# Editing a nanobody against hydrogenase maturation factor HypA

Target, HypA from Pseudomonadota: MPPMHELALADEMVALIEAAARQQGFRRARVVRLEVGALACVEPQALQWAFEAASQGTCAEGAELVWLRVAAKGLCPACGQRQGLATLYDACMACGHLPMQVASGTELRVRDLDVE

Starting nanobody (VHH): EVQLVESGGGLVQPGGSLRLSCAASGFTSSDYYESWVRQAPGKGLEWIGRISSSGSINYNPSLKSLVTISRDNSKNTLYLQMNSLRAEDTATYYCARHVPFTYGGRFSDIRIYYWGQGTTVTVSS

The predicted pose of the binder on its target:
Amino acid sequence: MPPMHELALADEMVALIEAAARQQGFRRARVVRLEVGALACVEPQALQWAFEAASQGTCAEGAELVWLRVAAKGLCPACGQRQGLATLYDACMACGHLPMQVASGTELRVRDLDVE
Amino acid sequence: EVQLVESGGGLVQPGGSLRLSCAASGFTSSDYYESWVRQAPGKGLEWIGRISSSGSINYNPSLKSLVTISRDNSKNTLYLQMNSLRAEDTATYYCARHVPFTYGGRFSDIRIYYWGQGTTVTVSS
Repeated sequence: MPPMHELALADEMVALIEAAARQQGFRRARVVRLEVGALACVEPQALQWAFEAASQGTCAEGAELVWLRVAAKGLCPACGQRQGLATLYDACMACGHLPMQVASGTELRVRDLDVE
Repeated sequence: EVQLVESGGGLVQPGGSLRLSCAASGFTSSDYYESWVRQAPGKGLEWIGRISSSGSINYNPSLKSLVTISRDNSKNTLYLQMNSLRAEDTATYYCARHVPFTYGGRFSDIRIYYWGQGTTVTVSS
């Protein structure tokens, strides 16, 4: 059974690229640069396979996915400490407050496309 | 339909000057950036600078004194003037245009990059 979450994401990515092609007039996407946060719930190999499948017959077929990792960072709402996060449940290293405000690391977005 | 075509490359002696052109055609967006980027043999891409559709220009600080970017809107053409050329300026020079694209859902605010094929500059005696 293919992973349904990654299949839905891949379908959205292909729909985005096809919509861009209609608006901008390009024929093919060569490279798709995807920002993926360290805390995003996406398995990279599964999304790769889903994208290859979803893109067949479209202007996105054969496009290279480039994975741009976004580090997970937090801000303590109690004391203002800025720190890296390993999980959504890390405590502030300075004062022990929980939860940290997530400043980055949950992103899942297409940043840019190289087209022709 | 859409096209970026660089021209003006060639062989030039050290200390010489060269003006590169990038003719754009087929684009409909009014909000864009255009950039010059170069790649020396065996090296990675090096950003030279960019100009916005509103005329704002930003340069790579390490190259700012050596280059001038300009644009002729009536010809839809981007220029790169290079002076006092050195052997290390030998590279393939590319122009790029990027435009924003907004899509709904989780994938909003995307940059779409178009690249030219490049023009080669060789600085050699």

The site on HypA comprised a helix (L9 to Q24), a short loop (G25 and F26) and a strand (R109 to E116). The nanobody met it almost entirely through CDR3. Binder F101, Y103 and R106 lay along the helix, F107 and I110 reached both helix and strand, and binder R111 and Y113 paired their backbones with the strand. Residues are numbered sequentially along each chain, not by an antibody scheme.

All structures and outcomes here were computed, and none was confirmed by experiment. Each mutant was built on the running best and compared with it, beginning with the starting nanobody.

## Mutant 1: R111→E

As a result of R111→E in CDR3, predicted affinity decreased. The binder's arginine had made backbone hydrogen bonds with target R111 and L113, while holding its positive charge near that of target R111. Glutamate kept those bonds and removed the like-charge pairing, so the contacts did not explain the loss. The edit was dropped.

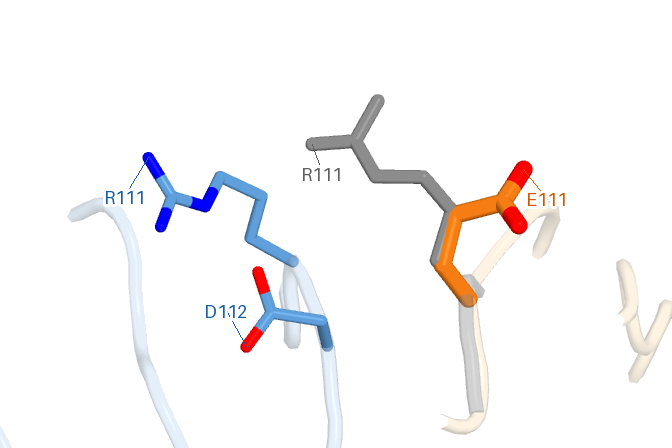
Binder R111→E beside target R111 and D112, with the old side chain in gray, the new one in orange and target residues in blue. Each close-up shows one of several predicted models, with close polar atoms joined by dashes; the text counts only contacts that most of the models share.

## Mutant 2: D109→L

The consequence of D109→L in CDR3 was greatly weakened binding in the model. The aspartate residue had been linked to target R109 by a backbone hydrogen bond, and with leucine the nanobody could not be placed reliably. A backbone bond need not depend on the side chain, so the nonpolar replacement may have acted by altering the loop's shape. Aspartate stayed.

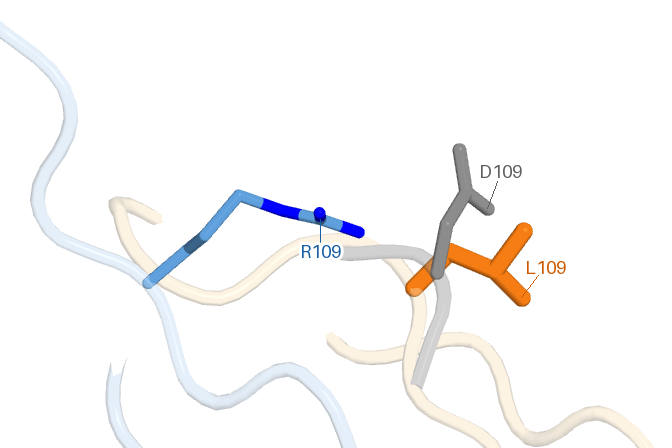
Binder D109→L with target R109.

## Mutant 3: F101→M

The F101→M mutant was predicted to bind the target far worse. The phenylalanine ring had rested on target A19, A20 and Q23, and methionine gave no dependable binding geometry. Adjacent alanines leave a shallow, nonpolar patch on a helix, which a flat, rigid ring probably covered better than a flexible chain. The running best was unchanged.

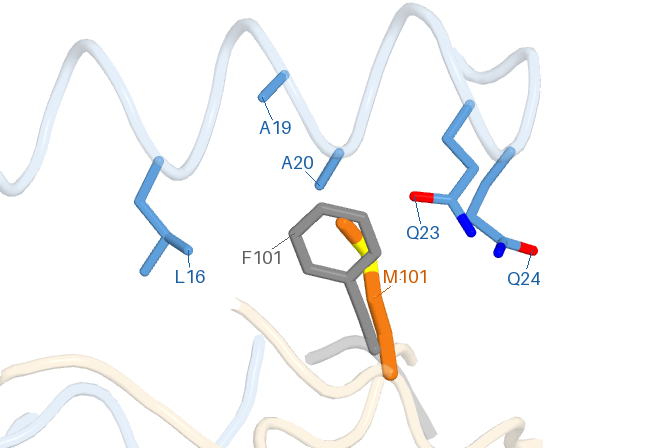
Binder F101→M against target L16, A19, A20, Q23 and Q24.

## Mutant 4: Y103→P

After Y103→P in CDR3, computed affinity roughly held. Tyrosine had covered A15, L16 and A19 on the target helix, whereas proline reached only L16. Proline restricts the backbone, and a stiffer loop may have made up for the smaller contact. With no clear gain, the edit was not carried forward.

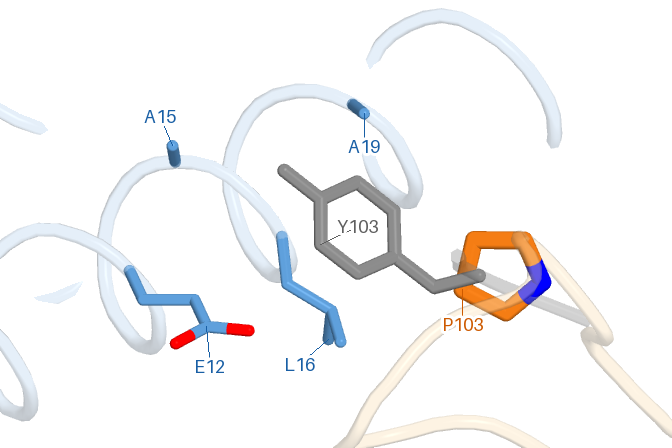
Binder Y103→P near target E12, A15, L16 and A19.

## Mutant 5: F107→A

The predicted consequence of F107→A was weakened binding. This CDR3 ring had bridged the target's helix (E12, M13, L16) and the stretch from L108 to V110. With alanine, the placement of the nanobody became uncertain. A methyl group was presumably too small to fill the space between those surfaces, and phenylalanine was retained.

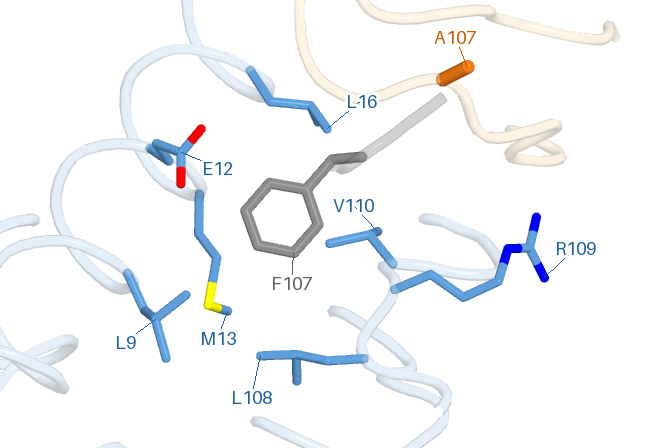
Binder F107→A, laid onto the earlier design's pose, among target L9, E12, M13, L16, L108, R109 and V110.

## Mutant 6: I112→V

The I112→V mutant bound the target better, according to the prediction. Isoleucine, in the strand-pairing part of CDR3, had touched target F26 and V115. Valine kept both and added target Q24. Binder P100 and Y114 also gained hydrogen bonds to Q24, while binder D109 lost its bond to target R109.

Valine keeps the branched shape that suits a strand but is one carbon smaller, which may have let CDR3 settle closer to the end of the helix. This mutant became the running best.

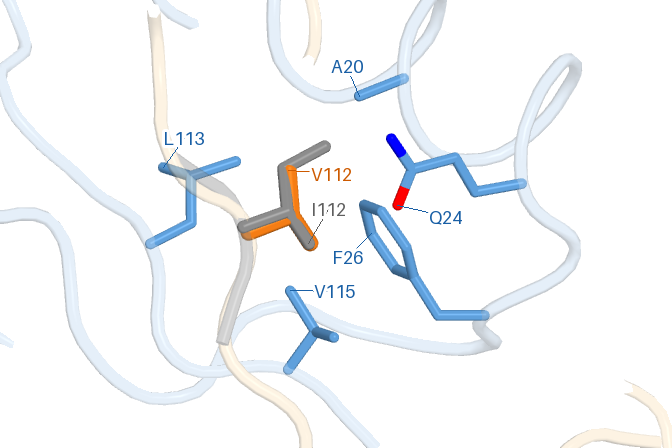
Binder I112→V with target A20, Q24, F26, L113 and V115.

## Mutant 7: P100→D

As a result of P100→D in CDR3, modelled affinity fell. Proline's backbone hydrogen bond to target Q24 disappeared, and aspartate found no lasting partner. Binder V112 also left Q24, and binder Y114 shifted its hydrogen bond to that residue's backbone. Despite new contacts with target R109 and L113, losing proline's rigidity seems to have loosened the fit around Q24. The edit was set aside.

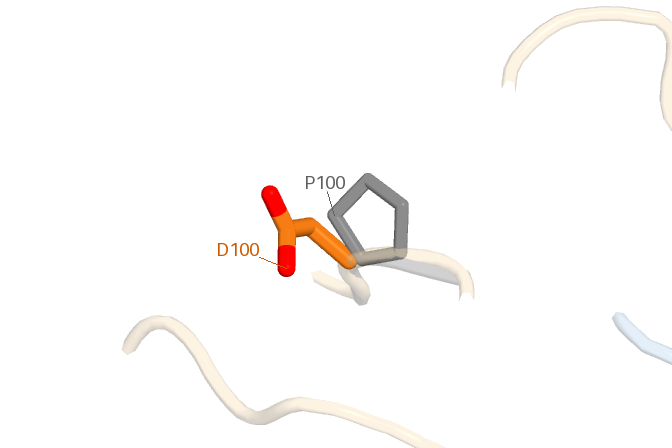
Binder P100→D, with no target residue close enough to be drawn.

## Mutant 8: F101→V

The consequence of F101→V was sharply weakened predicted binding. Where the ring had lain across target A19, A20 and Q23, valine yielded no trustworthy complex. As with methionine, being nonpolar was not enough, and this short side chain probably could not span the patch. Phenylalanine stayed.

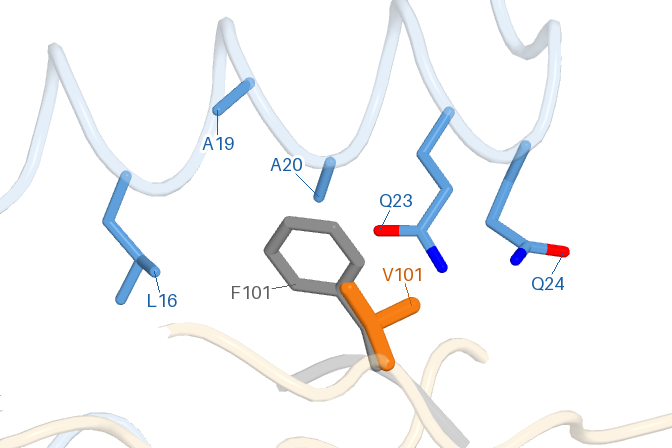
Binder F101→V beside target L16, A19, A20, Q23 and Q24.

## Mutant 9: Y103→L

The Y103→L mutant was expected to bind far worse. Of tyrosine's contacts with target A15, L16 and A19, leucine kept only L16. Binder F107 also lost touch with target V110, although binder R111 gained a salt bridge to target D112.

Proline had given up the same helix contacts at little cost, albeit before I112→V, so their loss alone did not explain the result. Leucine may have offered neither tyrosine's breadth nor proline's stiffness. The edit was dropped.

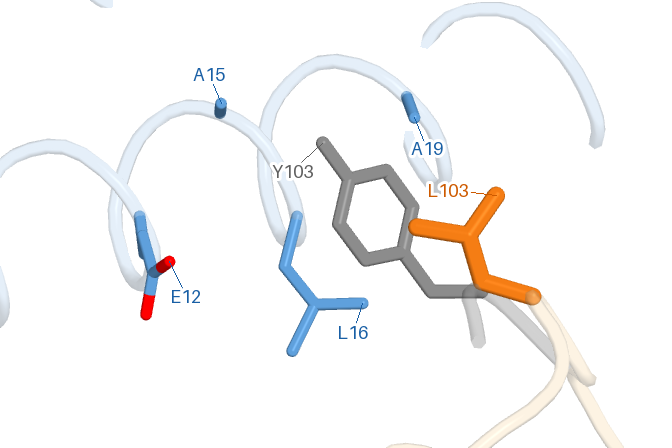
Binder Y103→L near target E12, A15, L16 and A19.

## Mutant 10: Y114→W

With Y114→W at the end of CDR3, predicted affinity decreased. Tyrosine had hydrogen-bonded to target Q24 and leaned on target F26 and V115. Tryptophan spread over Q24, G25, F26 and V115 without that bond. Binder P100 lost its own bond to Q24, while binder D109 regained one to target R109. The larger ring may have crowded this corner, and it was not kept.

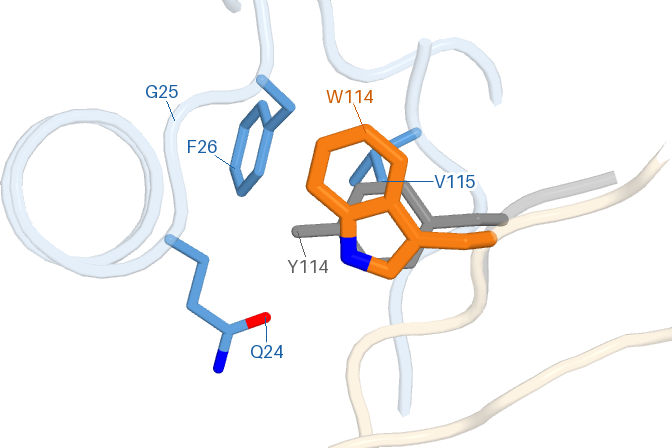
Binder Y114→W with target Q24, G25, F26 and V115.

## Mutant 11: F101→D

The computed consequence of F101→D was much weaker binding. The ring's contacts with target A19, A20 and Q23 gave way to an arrangement too uncertain to interpret. Aspartate is short and charged, and the alanine patch would probably offer little to repay stripping water from it. The running best still carried only I112→V.

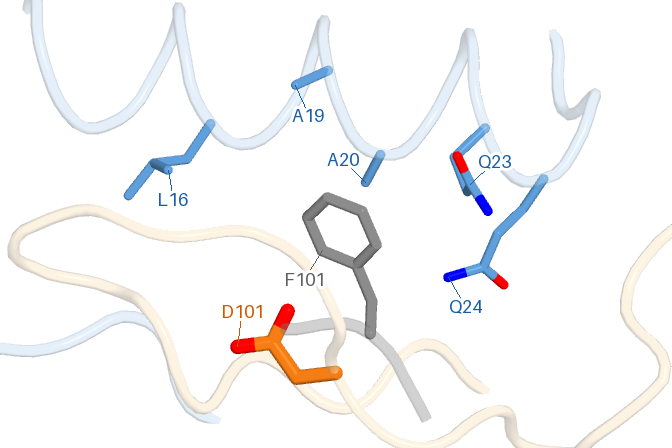
Binder F101→D facing target L16, A19, A20, Q23 and Q24.

## Mutant 12: F101→Y and R106→H

The mutant combining F101→Y and R106→H bound worse in the model. Tyrosine preserved the ring contacts with target A19, A20 and Q23 and added a hydrogen bond to the A20 backbone. Histidine touched and hydrogen-bonded to target E12, replacing arginine's salt bridge. Losing that charge pair or partly burying a hydroxyl could each have been costly, but neither edit was tested alone. Both were dropped.

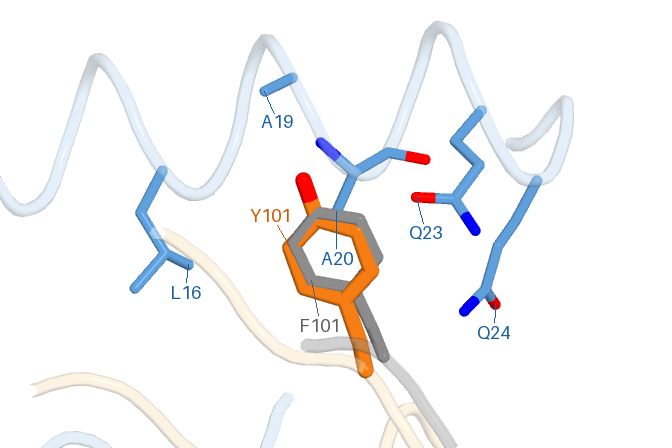
Binder F101→Y with target L16, A19, A20, Q23 and Q24.

## Mutant 13: R111→E and Y113→R

As a result of R111→E and Y113→R together, predicted affinity increased. Both CDR3 positions kept their backbone pairing with the target strand. Binder Y113 had simply rested against target D112 and D114, whereas arginine formed salt bridges with both, despite lying near the positive target R33. Binder E111 removed the like-charge pairing with target R111, and binder D109 regained its bond to target R109.

R111→E alone had been unfavorable in the starting design, which hinted that the new salt bridges mattered. However, Y113→R was never tested alone, so the gain belonged to the pair. Both edits joined I112→V in the running best.

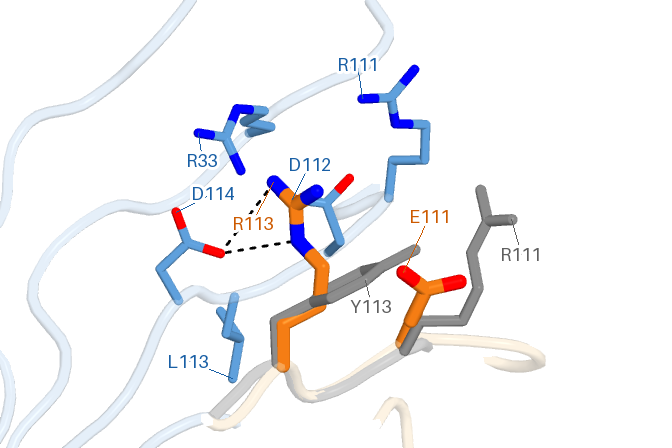
Binder Y113→R and R111→E with target R33, R111, D112, L113 and D114.

## Mutant 14: F101→L and S108→E

The consequence of F101→L with S108→E was greatly weakened modelled binding. Leucine touched target A20 and Q24, giving up the ring's contacts with A19 and Q23. Binder V99 and P100 lost their hold on Q24, and binder Y103 traded target A15 for A20. Neither serine nor glutamate at binder position 108 made a persistent contact.

The shift along the helix was consistent with the other F101 replacements, but an effect of the added charge could not be excluded. Neither edit was kept.

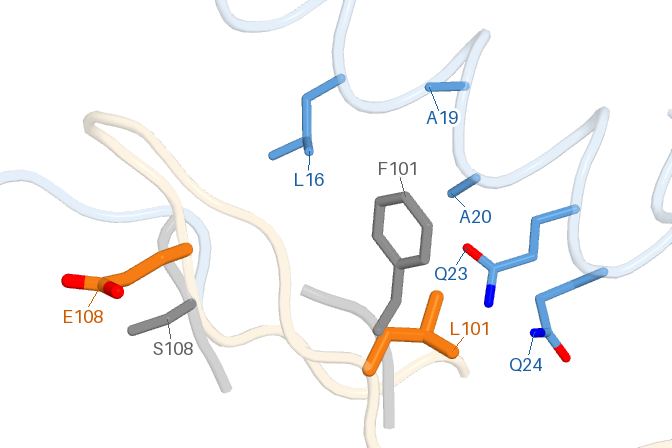
Binder F101→L and S108→E with target L16, A19, A20, Q23 and Q24.

## Mutant 15: Y114→M

The Y114→M mutant was predicted to bind the target better. Methionine gave up tyrosine's hydrogen bond to target Q24 but stayed against target F26 and V115. Elsewhere, binder framework residue V2 met target G25, binder R97 bonded to the Q24 backbone, and binder I110 reached target D112, while binder F107 lost target M13.

Tryptophan had also given up the hydrogen bond, with the opposite outcome. A slim, flexible side chain may therefore have helped by letting neighboring residues approach. The edit was carried into the running best.

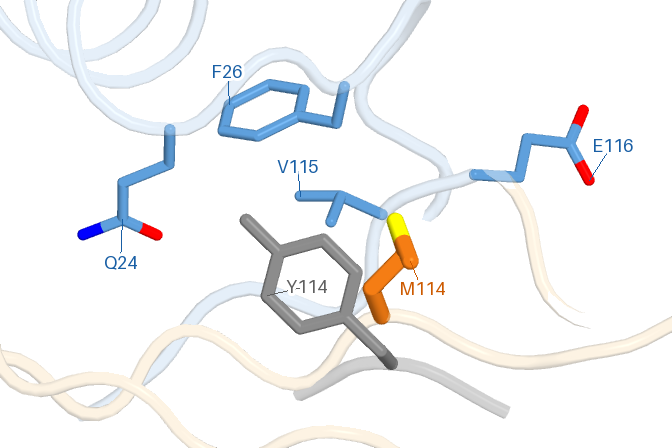
Binder Y114→M beside target Q24, F26, V115 and E116.

## Mutant 16: D109→P

Following D109→P, computed affinity declined. Aspartate had only grazed target R109 and R111, and proline made similarly faint contact with target V110. The larger changes lay elsewhere. Binder S108 and P100 lost their backbone hydrogen bonds to target R109 and Q24, respectively. Binder I110 moved from target D112 to L113, and binder F107 regained target M13. As with leucine here, an altered loop shape was a plausible cause. Aspartate was retained.

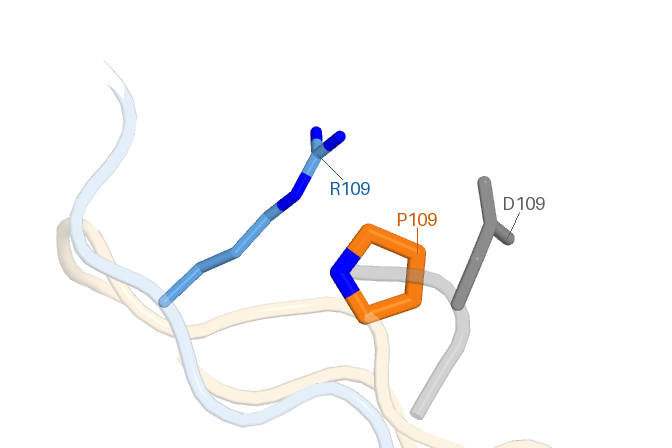
Binder D109→P near target R109.

## Mutant 17: R113→I

The predicted consequence of R113→I was far weaker binding. The binder's arginine had combined salt bridges to target D112 and D114 with backbone bonds to target L113 and V115. With isoleucine, no credible bound structure emerged. Lost charge was probably not the whole reason, since neutral tyrosine had supported a complex earlier. A branched, wholly nonpolar side chain may have been especially ill suited to the two aspartates. The edit was dropped.

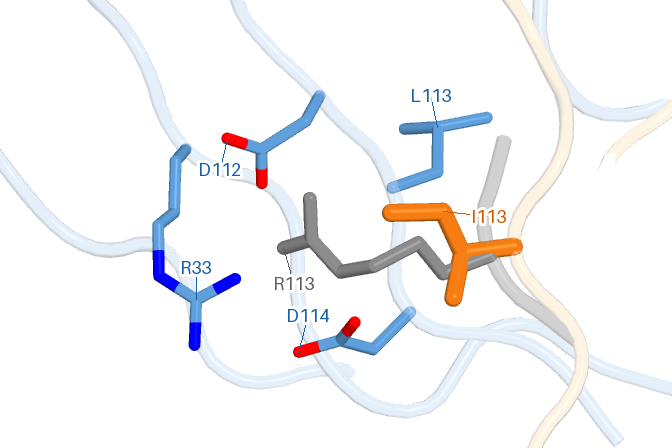
Binder R113→I, laid onto the earlier design's pose, with target R33, D112, L113 and D114.

## The overall best design

Mutant 15 was the overall best, carrying R111→E, I112→V, Y113→R and Y114→M. It was predicted to bind far better than the starting nanobody, and its interface was modelled with confidence.

Final nanobody: EVQLVESGGGLVQPGGSLRLSCAASGFTSSDYYESWVRQAPGKGLEWIGRISSSGSINYNPSLKSLVTISRDNSKNTLYLQMNSLRAEDTATYYCARHVPFTYGGRFSDIEVRMWGQGTTVTVSS

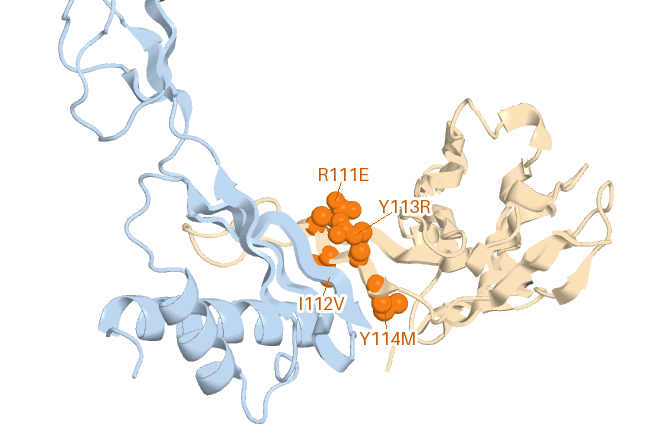
The final complex, with HypA in pale blue, the nanobody in pale orange and the side chains that differ from the start as orange spheres.

## What HypA wants from a binder

Along the target helix, the predictions favored broad rings: binder F101 over target A19 and A20, binder Y103 over target A15 and L16, and binder F107 between helix and strand, beside the nonpolar I110. Every mutant that replaced F101 or F107 fared worse, while position 103 tolerated proline but not leucine. Binder R106 supplied a salt bridge to target E12, though its value was not isolated.

Along the target strand, they favored backbone pairing through binder positions 111 and 113, extended by framework W115, with arginine at 113 facing target D112 and D114. Glutamate at binder 111 was favored only alongside that arginine. Near target Q24, F26 and V115, modest nonpolar side chains did best, namely valine at binder 112 and methionine at 114.

The predictions argued against extra bulk at binder 114, isoleucine at 113, and a small or charged side chain in place of the phenylalanines. They also favored leaving binder P100 and D109 alone, probably because these residues shape CDR3 despite having little direct contact with HypA.